The starting design was an 83-residue minibinder that sat with its third strand paired against a strand of the target, a bacterial GDP-mannose pyrophosphatase. These structures and all the outcomes that follow were computed, and none was checked by experiment.

Target sequence: MEKPSFKDNGRFDPPKPHGDWKINHRRTAYENAWIEVGHYEVMNPSGSEGIYGVVHFKNIAIAIVALDEAQNVHLVGQFRFTLDSYEWEIPEGGCPADEAPLEAAKRELLEECGLEARQWKEILRMATSNSVTDELSITYLATGLTQSEARPEDTENLTQKCISLDDALSMIDRGEIMDALSIASLLKVSRDLPTSN

Starting binder sequence: GKDYDDEIEDLKDEIKELMPGFDEVKVKYKLIEYKGKTYLKVIVELKNPKKPEVYTKTRRVDNDDDVEDFLEDILDIFRREAR

This is the structural model for those sequences.
Amino acid sequence: MEKPSFKDNGRFDPPKPHGDWKINHRRTAYENAWIEVGHYEVMNPSGSEGIYGVVHFKNIAIAIVALDEAQNVHLVGQFRFTLDSYEWEIPEGGCPADEAPLEAAKRELLEECGLEARQWKEILRMATSNSVTDELSITYLATGLTQSEARPEDTENLTQKCISLDDALSMIDRGEIMDALSIASLLKVSRDLPTSN
Amino acid sequence: GKDYDDEIEDLKDEIKELMPGFDEVKVKYKLIEYKGKTYLKVIVELKNPKKPEVYTKTRRVDNDDDVEDFLEDILDIFRREAR
């Protein structure tokens, strides 16, 4: 499950087609272990010259809705460097190119929540901000949950919160869950579950 | 063995004051030995007539000061939740 991440830096002669755009030149503007920022000199579909900056992600984002038999969900809380705030989210992590997405989801649920699940279903794929980045995400629904005692060192930096799905949706309404993967995935599960009477 | 029953009871009482909309607060703890290190796992259960909320946090603790710091950080979760 490999994202196209090979950089083809330099001038393109003739210009390289990219849908109804053309790429004249490409360079790496910044790179670290997680992202590469590409600077593109382009011709847009209307024929005008311009630039385009893209944040390329090296990993696929994995997200898990862990749902128990009473329709409670598991959230993790942590301080988010990018938002300068404490955030509640569904369990999430990176899927490297050499790991299958489902195996990454099982690993992340165990690492972040100390949970295993008997049943797994892919429920959602997203492009997280398609005008800025090529980040893709895959969400799994995990059911048949069991508690594992295995790895206290993995969960040390996270707080786990288990609440009803309805209460998690109320947190979204109040702006207490702001993470896009969390919002979309929780709403998807809420839509897909049978209506309770 | 070393126990933290009094500290956990104090934590329970403080959470009850911060979270008056719940009928009951239970706080449990477990000491875990793993790869020669001691971890403290704390589980906070808040109960109301409709649905419980359960919080779980685990931290490595090497001494009583680490435990005190950890329980204060747990209390800070509920200070944020109570706003």

Backbone hydrogen bonds joined the binder's Val54 and Thr56 to the target's Cys162 and Gln160. On one flank, the binder's Tyr34 and Tyr39 rested against Pro152 and Glu153 in a target helix. On the other, the binder's second helix brought Ile77, Arg80 and Glu81 up to the target's Thr159, Tyr86, Trp88 and Lys161, the last two of which also met the binder's Tyr55. Each mutant was built from the running best and compared with it.

## Mutant 1: Thr56 to leucine

The first mutation put leucine in place of Thr56, on the binder's third strand, where the backbone was hydrogen-bonded to the target's Gln160. The predicted effect was neutral, and the starting design remained the running best. Leucine kept the bond and added side-chain contact with Gln160, which apparently counted for little beside the backbone pairing.

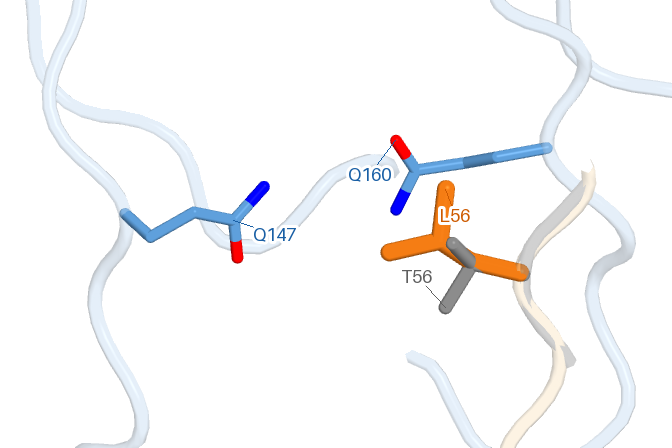
Leucine in place of Thr56 near Gln147 and Gln160, with the old side chain in gray, the new one in orange and the target's residues in blue. These views use one predicted model apiece and draw its polar contacts as dashes; the text goes by what most predictions agree on, which may be fewer bonds.

## Mutant 2: Thr58 to glutamine

Further along that strand, glutamine went in place of Thr58, which leaned against the target's Pro152. The modelled interaction was about as strong as before, so threonine stayed. Glutamine preserved the contact and hydrogen-bonded to the target's Thr155 and the backbone of Pro152, while a backbone bond formed with Asn157. Such bonds may only have repaid the cost of taking polar groups out of water.

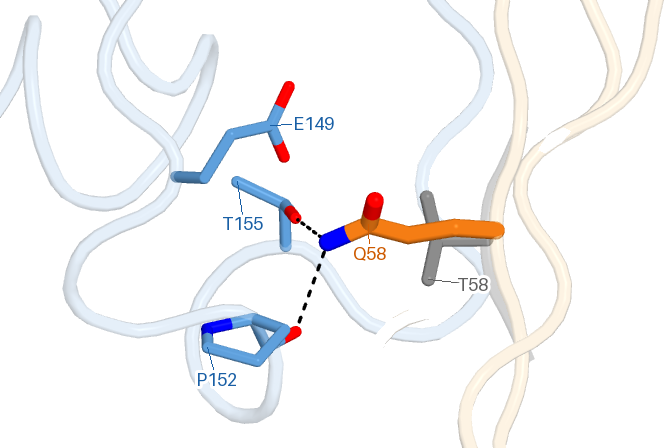
Glutamine in place of Thr58, with the target's Glu149, Pro152 and Thr155.

## Mutant 3: Glu81 to phenylalanine

Glu81, in the binder's second helix, made a hydrogen bond to the target's Trp88 and a salt bridge with Lys161. Phenylalanine in its place was predicted to destabilize the complex severely and was discarded. The ring lay against Trp88, but both polar links were gone. Contact between aromatic rings was probably a poor substitute for a carboxylate that could satisfy the tryptophan's NH and the lysine's charge together.

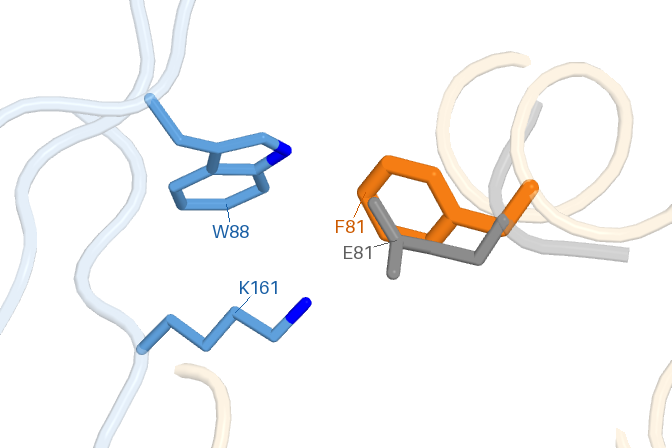
Phenylalanine in place of Glu81, beside the target's Trp88 and Lys161.

## Mutant 4: Tyr39 to leucine

On the binder's second strand, leucine was tried in place of Tyr39, whose ring covered the target's Pro152 and Glu153. Predicted binding hardly moved, and tyrosine was retained. Leucine reached only Pro152, suggesting that a nonpolar surface against the proline was enough here.

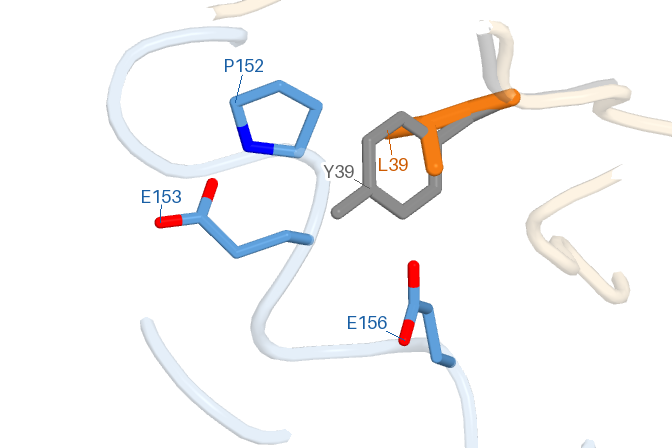
Leucine in place of Tyr39, facing the target's Pro152, Glu153 and Glu156.

## Mutant 5: Val54 to isoleucine

This mutant had isoleucine in place of Val54, the third-strand residue whose backbone paired with the target's Cys162. It was predicted to leave the complex about as stable, and valine stayed. The backbone bond survived, and elsewhere the binder's Tyr34 picked up contact with the target's Arg151. Both side chains are branched at the beta carbon and suit strands, which may explain the even trade.

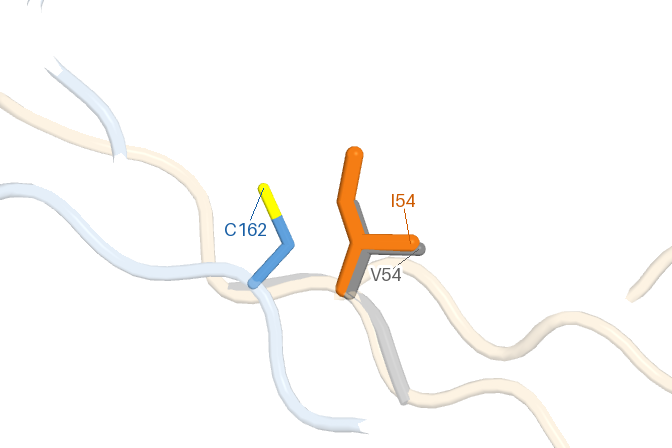
Isoleucine in place of Val54, next to the target's Cys162.

## Mutant 6: Glu53 to isoleucine

Next door, isoleucine went in place of Glu53, which lay against the target's Ile163 with its negative charge near that of Asp167. The mutation was predicted to improve binding, and this mutant became the running best.

Ile53 nestled against both Ile163 and Lys161 of the target. It likely helped by removing the repulsion with Asp167 and by offering a nonpolar partner to the isoleucine and the lysine's hydrocarbon stem. This one substitution could not separate those effects.

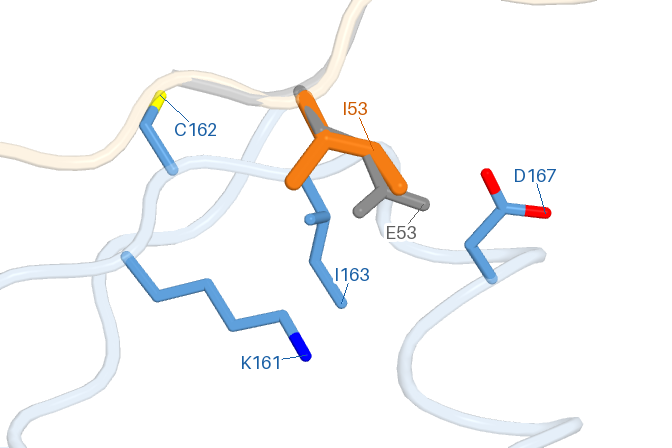
Isoleucine in place of Glu53, among the target's Lys161, Cys162, Ile163 and Asp167.

## Mutant 7: Val54 to isoleucine, beside Ile53

With Ile53 carried forward, isoleucine was again put in place of Val54, still backbone-bonded to the target's Cys162. The predicted effect was negligible, and the mutation was set aside. The same bond formed, and the extra carbon found no new partner on the target.

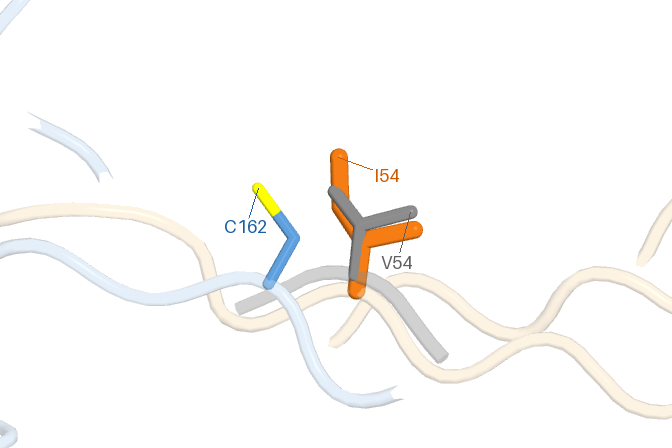
Isoleucine in place of Val54, shown with the target's Cys162.

## Mutant 8: Glu81 to isoleucine

In the running best, the binder's Glu81 rested against the target's Trp88, hydrogen-bonded to it and formed a salt bridge with Lys161. With isoleucine in its place, the modelled interaction became much weaker, so glutamate stayed. The mutant could not be placed reliably on the target, leaving no contacts to interpret. Like phenylalanine, though, isoleucine can supply neither polar link, a plausible cause of both losses.

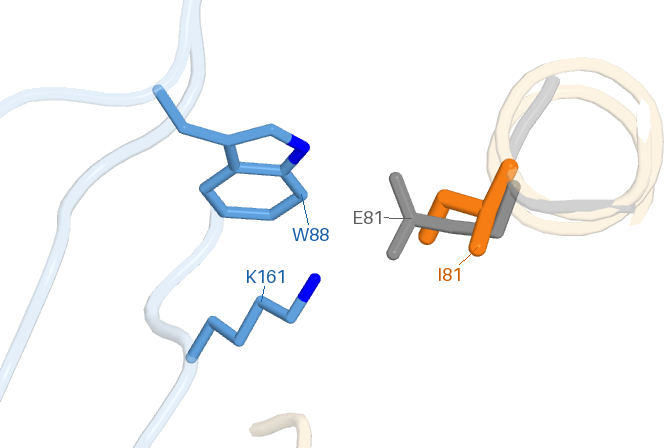
Isoleucine in place of Glu81, laid onto the earlier design's pose beside the target's Trp88 and Lys161.

## Mutant 9: Glu81 to aspartate

Aspartate in place of Glu81 shortened the side chain that met the target's Trp88 and Lys161 while keeping its charge. This was predicted to impair binding, though less drastically than the nonpolar replacements, and it was not kept.

Asp81 made both polar links but no longer lay snugly against Trp88. Across the interface, the binder's Lys30 lost a salt bridge with the target's Glu149, and Tyr34 lost its hydrogen bond and contact with Ala150. Perhaps the shorter side chain could reach its partners only if the binder shifted.

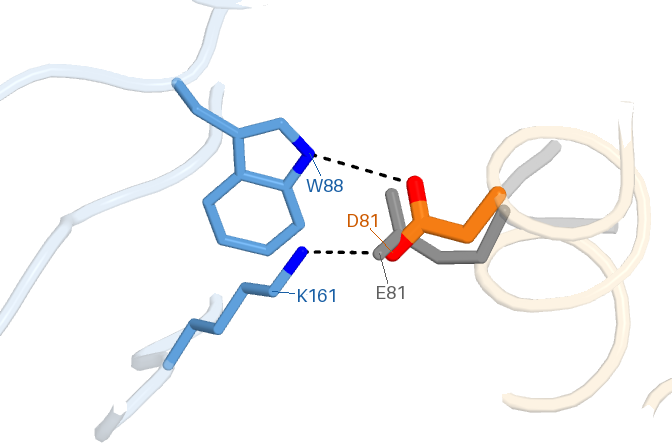
Aspartate in place of Glu81, with the target's Trp88 and Lys161.

## Mutant 10: Pro52 to arginine

Near the start of the binder's third strand, arginine went in place of Pro52, which only grazed the target's Cys162. The predicted effect was positive, and the mutant took over as the running best, carrying both Arg52 and Ile53.

Arginine merely brushed the target's Asn72, Cys162, Ile163, Ser164 and Asp167, while the binder's neighboring Lys51 gained contact with Asp167. These light contacts offered no clear explanation. Proline constrains the backbone and lacks an amide hydrogen, so removing it may have let the strand settle more comfortably.

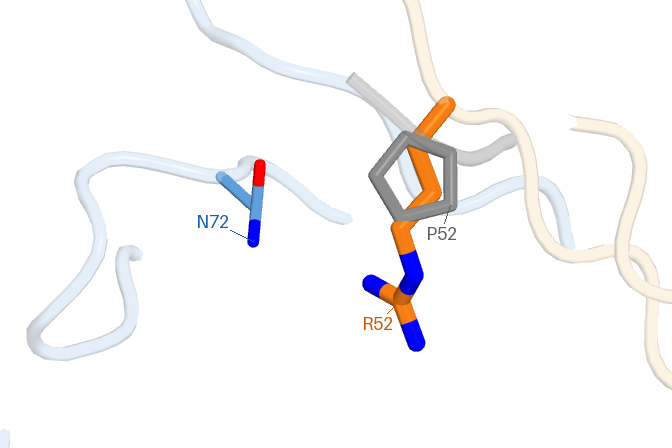
Arginine in place of Pro52, near the target's Asn72.

## Mutant 11: Lys51 to arginine

The binder's Lys51 now rested against the target's Asp167. Arginine in its place left the modelled interaction essentially unchanged, and lysine stayed. Arg51 formed a salt bridge with Asp167 but also came near the target's positively charged Arg174, so attraction and repulsion may have cancelled.

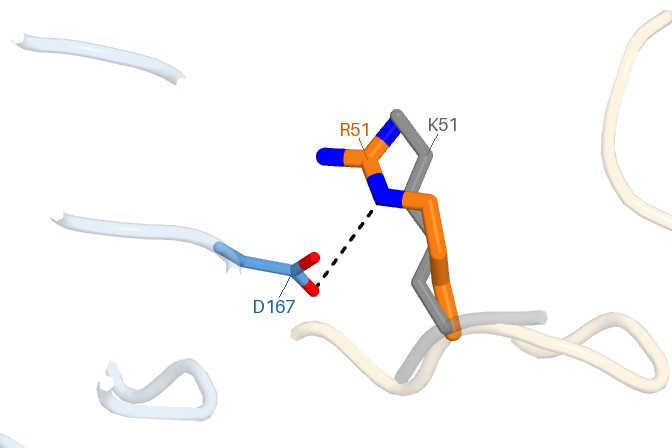
Arginine in place of Lys51, beside the target's Asp167.

## Mutant 12: Ile32 to valine

On the binder's first strand, valine was put in place of Ile32, which touched the target's Glu149. No appreciable change in binding was predicted, and the running best stood. The smaller valine had no consistent contact with the target, implying that this meeting of a nonpolar and a charged side chain had contributed little.

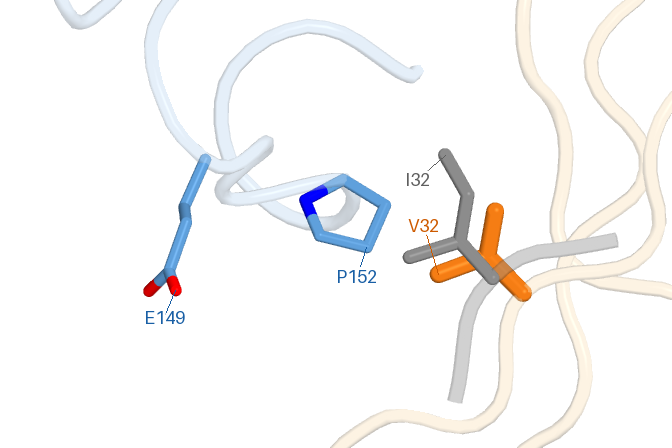
Valine in place of Ile32, with the target's Glu149 and Pro152.

## Mutant 13: Arg52 to glutamine

Glutamine in place of Arg52 removed a positive charge that hovered by the target's Asn72, Asp167 and the stretch from Cys162 to Ser164. The predicted effect was neutral, so arginine remained. Glutamine skimmed only Cys162 and Ile163, and the binder's Tyr34 lost contact with the target's Arg151. Arginine's charge therefore seemed an unlikely source of the earlier gain.

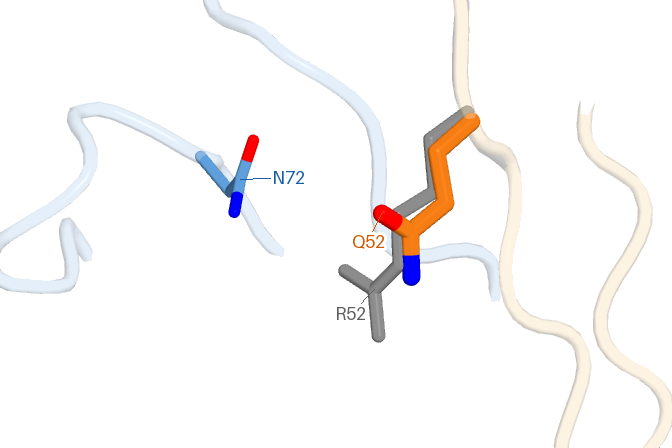
Glutamine in place of Arg52, near the target's Asn72.

## Mutant 14: Val54 to isoleucine, beside Arg52 and Ile53

Isoleucine in place of Val54, the binder's backbone partner for the target's Cys162, was now tried with both retained mutations present. The complex was predicted to be neither more nor less stable, and valine stayed. The backbone bond persisted once more, consistent with a position that worked mainly through its main chain.

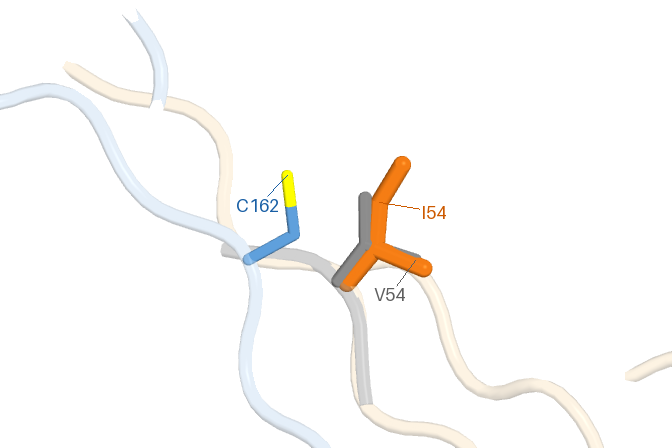
Isoleucine in place of Val54, opposite the target's Cys162.

## Mutant 15: Arg52 to asparagine

Asparagine went in place of the binder's Arg52, with its glancing contacts around the target's Asn72, Ile163 and Asp167. Modelled binding held steady, and arginine was kept. Asn52 just reached the target's Cys162 and Ile163, while the binder's Lys51 lost contact with Asp167. With three different side chains faring alike, the earlier benefit most plausibly came from removing proline.

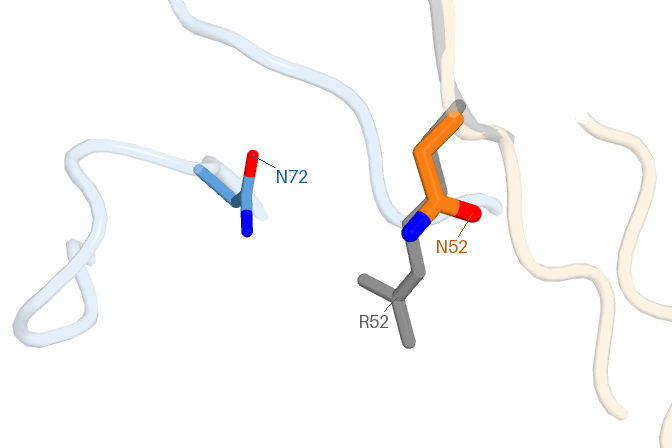
Asparagine in place of Arg52, shown with the target's Asn72.

## Mutant 16: Tyr34 to phenylalanine

Tyr34, on the binder's first strand, spanned the target's Ala150, Arg151, Pro152 and Glu153 and hydrogen-bonded to the backbone of Ala150. Phenylalanine in its place was predicted to bind about equally well and was not adopted. Lacking the hydroxyl, it lost the bond and touched only Pro152 and Glu153, so the reach toward Ala150 appeared dispensable.

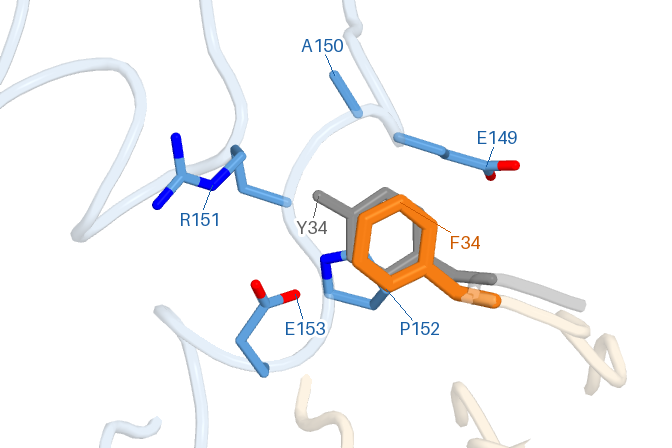
Phenylalanine in place of Tyr34, along the target's Glu149 through Glu153.

## Mutant 17: Arg60 to leucine

At the far end of the binder's third strand, leucine went in place of Arg60, by now only in marginal contact with the target's Glu156. The modelled interaction stayed much the same, and so did the running best. Leu60 made a backbone hydrogen bond to Glu156, while the binder's Tyr34 lost contact with the target's Arg151. The arginine's charge had apparently been adding little.

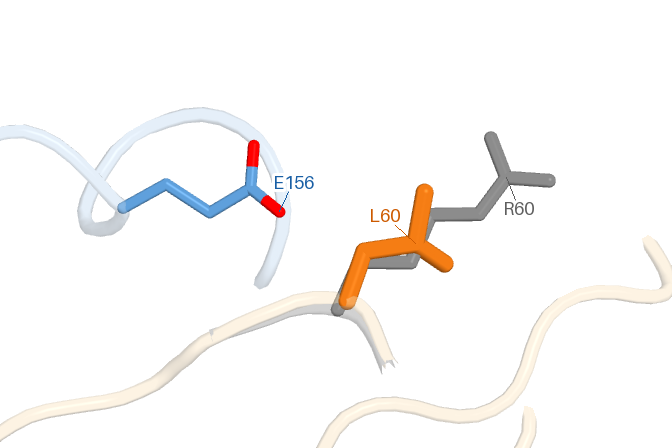
Leucine in place of Arg60, next to the target's Glu156.

## Mutant 18: Tyr34 to leucine

Leucine in place of Tyr34 removed the binder ring that lay along the target's Ala150 through Glu153, together with its hydrogen bond to Ala150. The predicted effect was again neutral, and tyrosine stayed. Leucine touched Pro152 alone, the one contact shared by every side chain tried here and so perhaps the useful one.

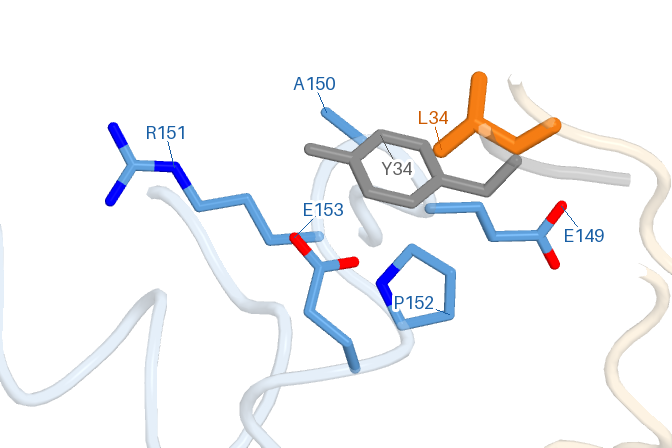
Leucine in place of Tyr34, with the target's Glu149 through Glu153.

## What the target wants from a binder

The best design overall was mutant 10, with arginine in place of Pro52 and isoleucine in place of Glu53. It was predicted to bind far better than the starting design, and its interface was modelled with confidence.

Final binder sequence: GKDYDDEIEDLKDEIKELMPGFDEVKVKYKLIEYKGKTYLKVIVELKNPKKRIVYTKTRRVDNDDDVEDFLEDILDIFRREAR

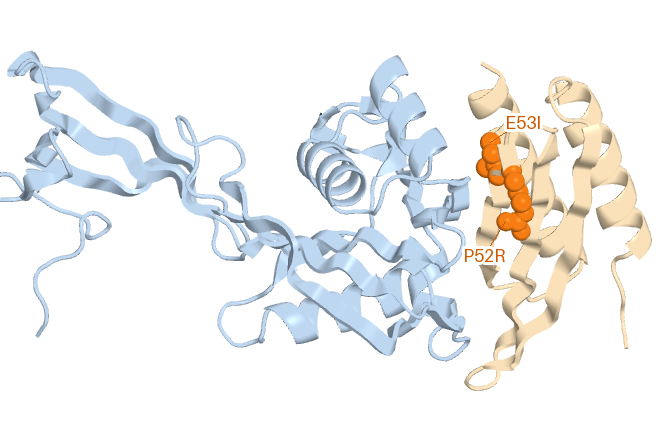
The whole final complex, with the target in pale blue, the binder in pale orange and the side chains that differ from the start as orange spheres.

The predictions favored a binder strand paired with the target's Gln160 and Cys162 through the backbone at positions 56 and 54, where the nonpolar substitutions tried made little difference. Position 53 did better with a nonpolar side chain against the target's Lys161 and Ile163 than with an acid near Asp167. At position 52, arginine was preferred to proline, and glutamine or asparagine served about as well.

The most demanding position tested was the binder's 81, where the predictions favored glutamate, with the charge and length to engage the target's Trp88 and Lys161. Positions 34 and 39 were more forgiving, each accepting tyrosine or leucine against the target's Pro152. The binder's Tyr55, Lys57, Ile77 and Arg80 also stayed in the interface, but were never varied.

By these predictions, a designer should avoid proline at 52, glutamate at 53, and a shortened or nonpolar side chain at 81. Extra polar contacts at 51, 58 and 60 brought no predicted gain.